Side-chain swaps in an antibody Fv against a bacterial DUF5615 domain-containing protein

The target, a DUF5615 domain-containing protein: MKLLLDQGLPPSTALLLREAGIDTIHVAEIKLSAAEDTEIIEKAKEQGRVVITLDADFHALLALSEATSPSVIRIRIERLRAQALANLLITVMAECEADLEQGAVVTVEASRIRVRRLPLIT

The starting Fv: VH: EVQLVQSGAEVKKPGSSVKVSCKASGGIFSKYGYSWVRQAPGQGLEWMGVIFPLIENINYAQKFQGRVTITADESTSTAYMELSSLRSEDTAVYYCARSANPVDRFNLGYWGQGTLVTVSS VL: NFMLTQPHSVSESPGKTVTISCTRSSGSIDSDYLQWYQQRPGSAPTTVIYEGSKRPSGVPDRFSGSIDSSSNSASLTISGLKTEDEADYYCQSADDEILVAVFGGGTKLTVL

Predicted starting complex, target first:
């Protein structure tokens, strides 16, 4: 499983995840720090990456486009240290692997993890 | 097999502190939520607080804020609850509880045997 | 914070059905955060329902849970009552925004 970290997340988390053997890039490493969310989605889709974000806007964009990829993990826990965030993502990937591989939006809250399979159309 | 083994019963004087331990086995210790719940004689369950060691996330019930401290030691797979400024009303059985899985941290799936703390003069 | 209100006690005969209610005082009741625990005298609680209606392995299917959003309440239903079901029952929920859990006051079930 390959990850793309959005601008709101620490670049050092990408380094920690790579040290753990997970193919991870941060948008700053590929000159997408100022990119629109739609551009980040397209890059993740091209590269088969799961987008990691703090931002609710990816959910809305995926719903509007009836997209089946990329998968997104939205972190709703604030002020996580880079190592704690890396450890959390490793756990989320382990618990949600099948859903993330088939297309899902995973929301990580303080007390639980929620999964919605793509497409998000009601 | 998941087990939570708590430290033994304690008798305490008013104004002192107590620290109860909860050693967890089964699974990776830090992945789960650990809650502390007490029950006074003849009374209901009262949630005291939670720790999620993976992300160092801790919170306490308002009633215990300022008197309770919850910690965890990953190297020994042990959670701790310390209650200070003890009063006779703090006489209760104190339970630790672990979440059933990493994805729902308030689904209290496994419980320790309980630790009776008696506060008497 | 919110409160969960349960009846203080309920009783029913063996073989019959009992329902225990759990009403949330503020905010919408949410099955994702709703558990029921059984506690026998001298023992730690055990889960009988999680996520509003799901049973852990080993819990008989005569235990069922439901949510009624219109009354902002949850219910635990025990059919085919057995004397071994005599226990205290607690609902529990949580508020993820402030990372707290709340227990209902508990319901003593007596099987006559």
């Amino acid at each position: 499983m390959k990850l793309l970290l959005d601008q709101g997340l620490p670049p050092s988390t990408a380094l920690l995840l790579r040290e753990a053997g997970i193919d991870t890039i941060h948008v700053a490493e590929i000159k997408l720090s100022a990119a629109e969310d739609t551009e980040i989605i397209e890059k993740a889709k091209e590269q088969g990456r799961v987008v990691i974000t703090l931002d609710a806007d990816f959910h809305a964009l995926l719903a509007l486009s009836e997209a089946t990829s990329p998968s997104v993990i939205r972190i709703r826990i604030e002020r996580l240290r880079a190592q704690a965030l890396a450890n959390l993502l490793i756990t989320v990937m382990a618990e949600c692997e099948a859903d993330l591989e088939q297309g899902a939006v995973v929301t990580v809250e303080a007390s639980r993890i929620r999964v919605r399979r793509l497409p998000l159309i009601t | 097999e998941v087990q939570l083994v708590q430290s033994g019963a304690e008798v305490k004087k008013p104004g002192s502190s107590v620290k109860v331990s909860c050693k967890a086995s089964g699974g990776i210790f830090s992945k789960y939520g650990y809650s502390w719940v007490r029950q006074a004689p003849g009374q209901g369950l009262e949630w005291m607080g939670v720790i999620f060691p993976l992300i160092e996330n801790i919170n306490y019930a308002q009633k215990f804020q300022g008197r309770v401290t919850i910690t965890a030691d990953e190297s020994t797979s042990t959670a701790y609850m310390e209650l200070s400024s003890l009063r006779s009303e703090d006489t209760a059985v104190y339970y630790c509880a672990r979440s059933a899985n990493p994805v729902d941290r308030f689904n209290l799936g496994y419980w320790g045997q309980g630790t009776l703390v008696t506060v008497s003069s | 914070n919110f409160m969960l209100t349960q009846p203080h006690s309920v009783s029913e005969s063996p073989g019959k059905t009992v329902t225990i209610s759990c009403t949330r005082s503020s905010g919408s009741i949410d099955s994702d955060y709703l558990q029921w625990y059984q506690q026998r005298p001298g023992s730690a609680p055990t889960t009988v329902i999680y996520e509003g209606s799901k049973r852990p392995s080993g819990v008989p299917d005569r235990f069922s849970g439901s949510i009624d959003s219109s009354s902002n309440s949850a219910s635990l239903t025990i059919s085919g009552l057995k004397t071994e079901d005599e226990a205290d029952y607690y609902c529990q929920s949580a508020d993820d925004e402030i990372l707290v859990a709340v227990f209902g006051g508990g319901t003593k079930l007596t099987v006559l």

Numbering is sequential along each chain and follows no antibody scheme. One side of the target's site is largely hydrophobic, with Ile77 and Leu80 beside a helix carrying Ala84, Asn87, Leu88, Thr91 and Glu95. On the other, a loop at Ala110 and Ser111 leads into a positively charged strand of Arg112, Ile113 and Arg114. All structures and outcomes here are computed, and none has been checked by experiment.

The first mutant combines heavy-chain Lys31→Asn in CDR-H1 with heavy-chain Arg105→Gln in CDR-H3. Lys31 only grazes target Thr91, while Arg105 hydrogen-bonds to the backbone of target Ala110 and lies against Ser111, backbone bonded to backbone. The pair is predicted to be helpful and becomes the baseline. Asn31 rests on Thr91 and hydrogen-bonds to it, and Gln105 keeps the Ser111 contacts but loses the Ala110 bond. The new bond may help, as may bringing less positive charge to an arginine-rich site, but neither swap can be credited alone.

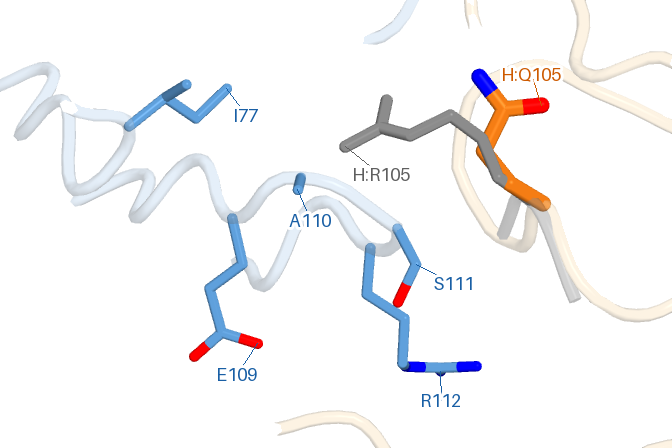
Heavy-chain Arg105→Gln, with the old side chain gray, the new one orange, and target residues including Ala110, Ser111 and Arg112 blue. These views use one predicted model apiece and draw its polar contacts as dashes; the description keeps to bonds found in a majority of the models.

Next is light-chain Glu51→Tyr in CDR-L2, where the glutamate forms a salt bridge with target Arg112. It comes out far behind in the prediction. The Fv can no longer be placed reliably, so there are no new contacts to read. The lost charge and the added bulk are both plausible causes.

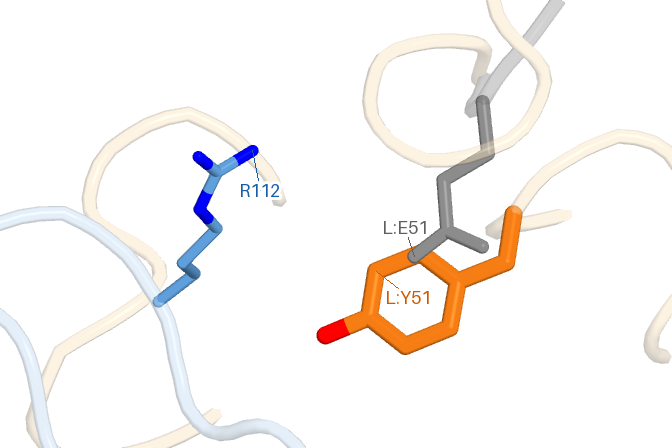
Light-chain Glu51→Tyr beside target Arg112.

Another mutant pairs light-chain Glu51→Tyr with heavy-chain Phe106→Asn, replacing both that Arg112 partner and a CDR-H3 ring resting on target Ser111. This is predicted to be very harmful, again without a dependable binding geometry. Since the tyrosine does similar damage alone, we learn little about Phe106.

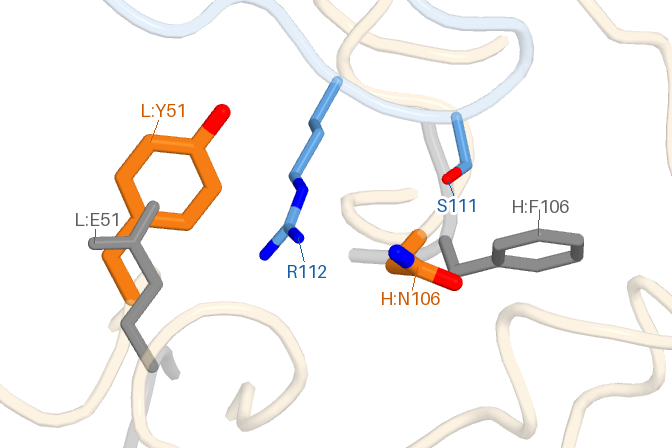
Light-chain Glu51→Tyr and heavy-chain Phe106→Asn with target Ser111 and Arg112.

Heavy-chain Gln105→Leu changes the residue that sits against target Ser111 and shares a backbone hydrogen bond with it. The mutant comes out ahead in the prediction and is carried forward. Leucine keeps both interactions, and the backbone bond needs no polar side chain, so a nonpolar one may simply suit this loop better. Other contacts shift too: light-chain Asp30 regains a salt bridge to target Arg114, and heavy-chain Val103 trades target Glu95 for Leu88.

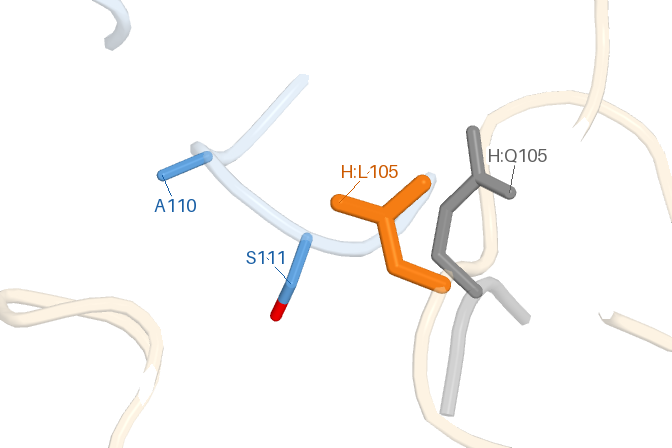
Heavy-chain Gln105→Leu next to target Ala110 and Ser111.

In CDR-H2, heavy-chain Leu54→Tyr replaces a side chain nestled against Asn87, Leu88 and Thr91 of the target helix. The swap is predicted to be strongly harmful. No trustworthy complex emerges, possibly because a long ring with a polar tip cannot fit where leucine does.

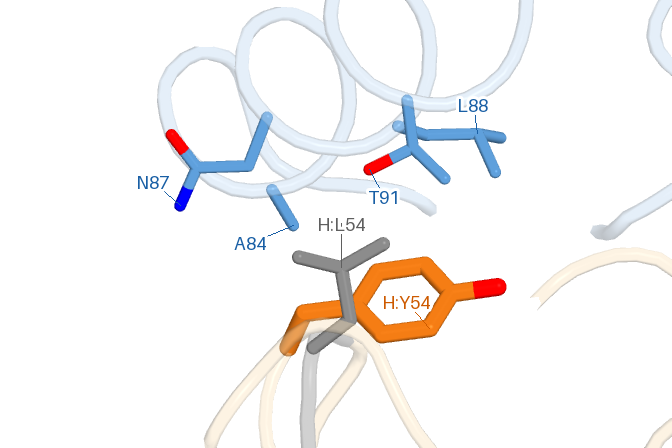
Heavy-chain Leu54→Tyr with target Ala84, Asn87, Leu88 and Thr91.

Heavy-chain Asp104→Glu lengthens a CDR-H3 acid that, in the baseline, leans on target Arg112 and hydrogen-bonds to the backbone of Ile113. It is predicted to be helpful and joins the baseline. Yet Glu104 only brushes Ser111 and Arg112, and the bridge from light-chain Asp30 to target Arg114 disappears. Heavy-chain Val103 does pick up target Thr91, but the contacts do not really explain the gain.

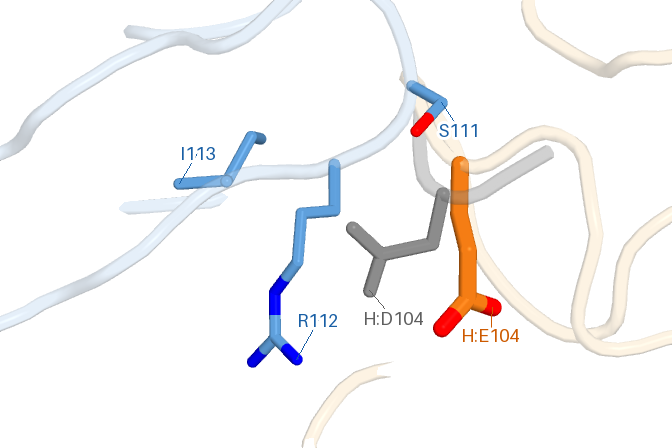
Heavy-chain Asp104→Glu near target Ser111, Arg112 and Ile113.

Heavy-chain Ile55→Leu moves a methyl branch on a CDR-H2 residue touching target Ile77, Leu80 and Ala84. This one comes out behind in the prediction and is dropped. Leucine keeps Leu80 and Ala84 but misses Ile77, and light-chain Asp96 loses its hold on target Ala110. As the side chains are similarly hydrophobic, shape is the likely difference.

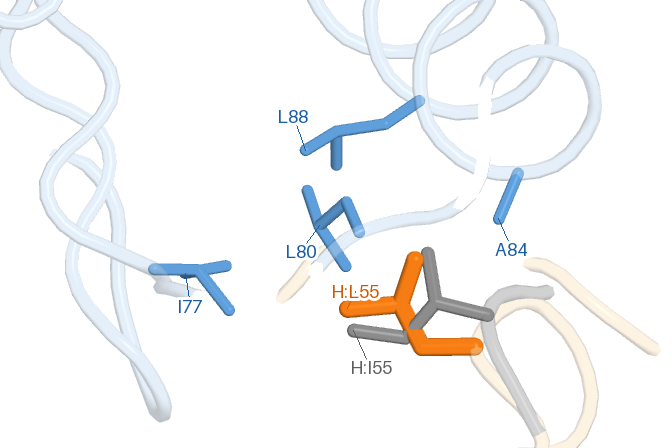
Heavy-chain Ile55→Leu among target Ile77, Leu80, Ala84 and Leu88.

In the same loop, heavy-chain Leu54→Ile comes together with heavy-chain Glu56→Met. Leu54 covers target Asn87, Leu88 and Thr91, and Glu56 forms a salt bridge with target Arg81. The combination is predicted to be harmful. Ile54 no longer reaches Thr91, and Met56 finds no consistent partner. Either loss could be responsible.

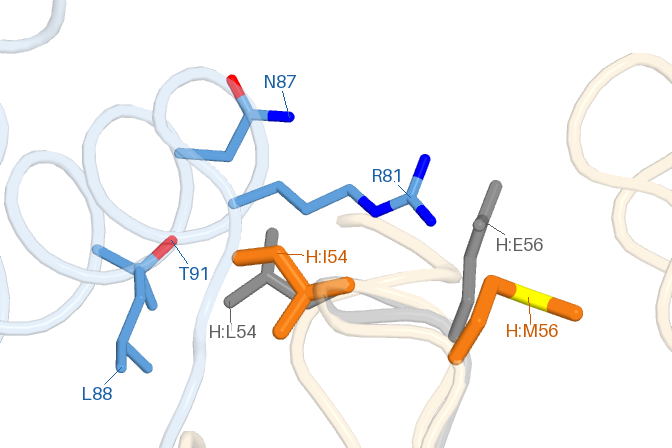
Heavy-chain Leu54→Ile and Glu56→Met with target Arg81, Asn87, Leu88 and Thr91.

Light-chain Glu51→Trp puts an indole in place of the acid paired with target Arg112. In the prediction it falls far behind the baseline, with no settled position on the target. Tyrosine and tryptophan are both large and neutral, so these mutants cannot separate a need for charge from a lack of room.

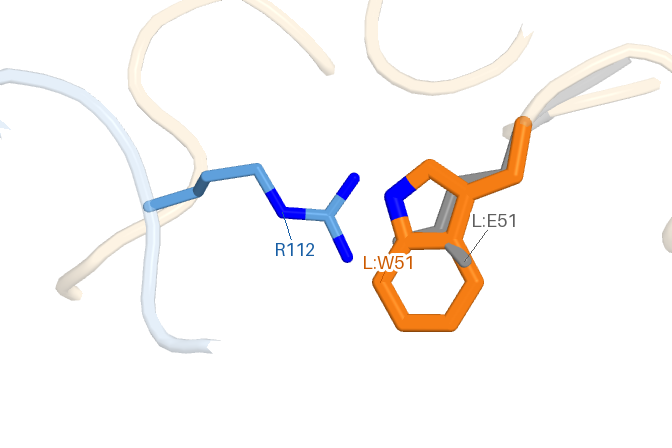
Light-chain Glu51→Trp, overlaid on the earlier design's pose, beside target Arg112.

Heavy-chain Asn31→Pro changes the residue that touches and hydrogen-bonds to target Thr91. It is predicted to be very harmful, and the arrangement of the complex becomes uncertain. Proline has no amide side chain to make that bond, and its ring may also distort CDR-H1.

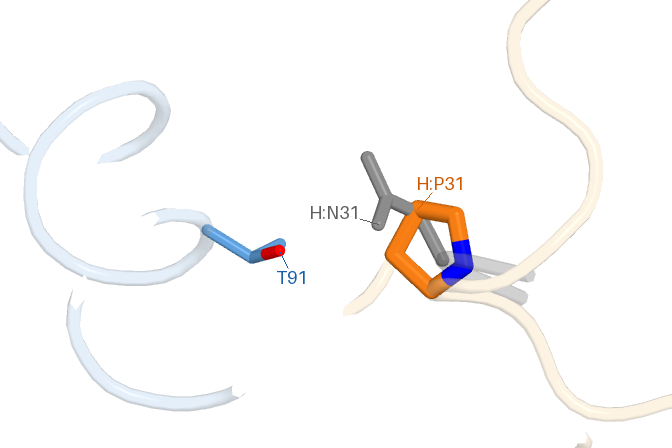
Heavy-chain Asn31→Pro, overlaid on the earlier design's pose, beside target Thr91.

The next mutant carries heavy-chain Asn101→Arg in CDR-H3 and light-chain Tyr33→Asp in CDR-L1. Asn101 has no lasting contact with the target, whereas Tyr33 hydrogen-bonds to target Glu109 and lies against Arg112. The pair comes out ahead in the prediction, and both swaps enter the baseline. Asp33 forms a salt bridge with Arg112, and light-chain Asp96 gains one as light-chain Asp32 loses its own. Arg101 still has no regular partner. Better charge pairing around Arg112 is a reasonable guess, though an indirect effect of Arg101 cannot be excluded.

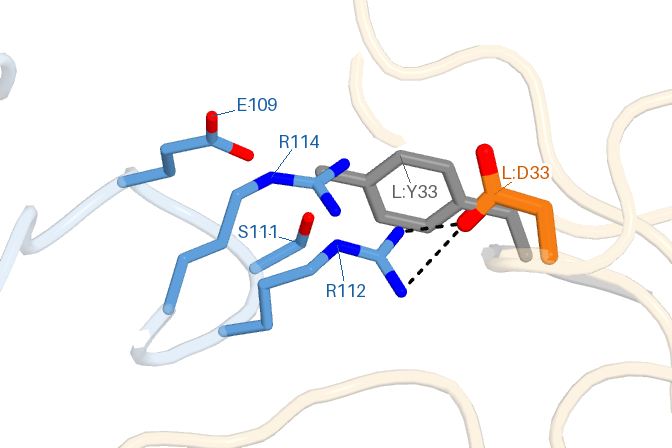
Light-chain Tyr33→Asp with target Glu109, Ser111, Arg112 and Arg114.

Heavy-chain Asn57→Thr alters a CDR-H2 residue that just skims target Ala110. The swap is predicted to be harmless but offers no gain, so the baseline stays. Threonine makes no persistent contact, while heavy-chain Ile55 picks up target Leu88. The position is probably too peripheral to matter much.

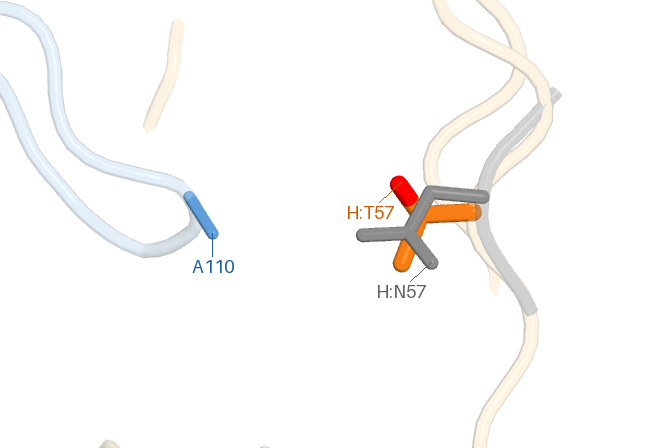
Heavy-chain Asn57→Thr near target Ala110.

In CDR-L3, light-chain Asp96→Pro replaces an acid that hydrogen-bonds to target Ser111 and bridges to Arg112. It comes out about level in the prediction and is not kept. Proline gives up both interactions and retains only a glancing touch on Ser111. Perhaps Asp96 is dispensable because light-chain Asp33 already pairs with Arg112.

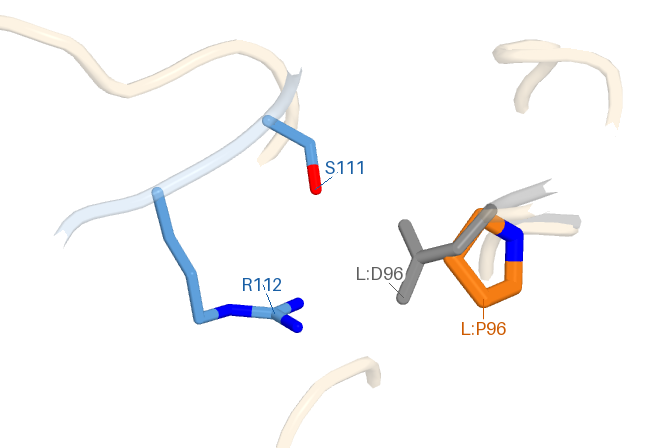
Light-chain Asp96→Pro with target Ser111 and Arg112.

Heavy-chain Val103→Trp enlarges a CDR-H3 residue seated among target Leu88, Thr91 and Ile113. It is predicted to be strongly harmful. Tryptophan actually reaches widely, touching target Ile77, Leu88, Val108, Arg112 and Ile113 and hydrogen-bonding to the backbones of Glu109 and Ile113. However, it leaves Thr91, and heavy-chain Leu54 loses Leu88. The ring may crowd its neighbors at a cost that the added contacts do not repay.

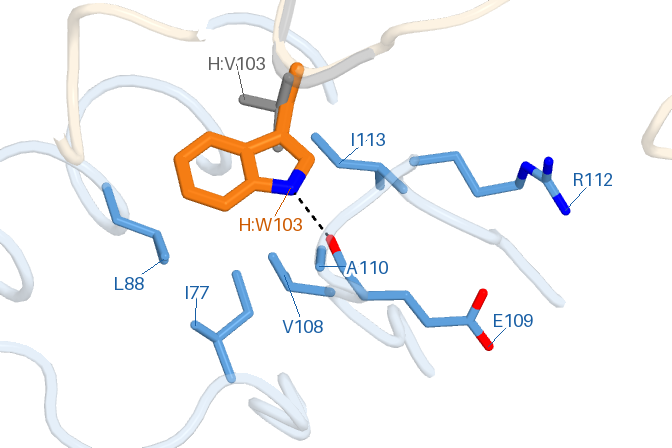
Heavy-chain Val103→Trp among target residues including Ile77, Leu88, Val108, Glu109 and Ile113.

The best design overall carries heavy-chain Lys31→Asn, Asn101→Arg, Asp104→Glu and Arg105→Leu, plus light-chain Tyr33→Asp. It comes out far ahead of the start in the prediction, with a confidently modelled interface.

Its sequence: VH: EVQLVQSGAEVKKPGSSVKVSCKASGGIFSNYGYSWVRQAPGQGLEWMGVIFPLIENINYAQKFQGRVTITADESTSTAYMELSSLRSEDTAVYYCARSARPVELFNLGYWGQGTLVTVSS VL: NFMLTQPHSVSESPGKTVTISCTRSSGSIDSDDLQWYQQRPGSAPTTVIYEGSKRPSGVPDRFSGSIDSSSNSASLTISGLKTEDEADYYCQSADDEILVAVFGGGTKLTVL

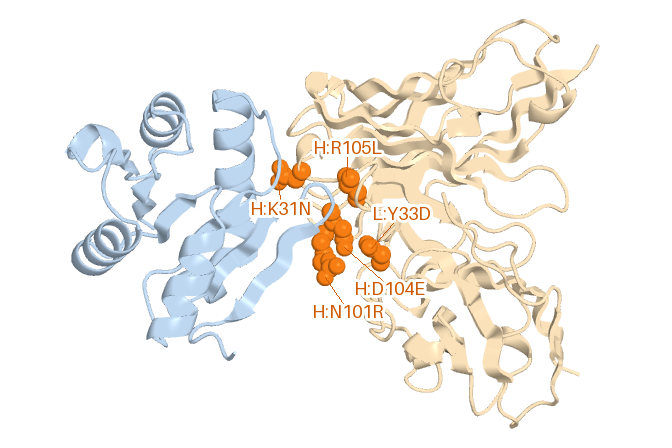
The whole final complex, with the target pale blue, the Fv pale orange and side chains that differ from the start as orange spheres.

On the hydrophobic side of this target, the predictions favor modest aliphatic side chains of particular shapes: heavy-chain Leu54 on the helix, Ile55 against target Ile77 and Leu80, and heavy-chain Val103 between helix and strand. They also favor a small hydrogen-bonding residue, heavy-chain Asn31, at target Thr91, and leucine at heavy-chain 105, whose backbone pairs with target Ser111. Glutamate is preferred to aspartate at heavy-chain 104, for unclear reasons.

Facing target Arg112 and Arg114, the predictions favor light-chain acids, with Asp32 and Asp33 making salt bridges. Light-chain Glu51 looks worth keeping, although its bridge is not among the final contacts, while light-chain Asp96 and heavy-chain Asn57 each tolerate the swap tried. What they disfavor is a large aromatic at heavy-chain 54, heavy-chain 103 or light-chain 51, a leucine at heavy-chain 55, or a proline at heavy-chain 31.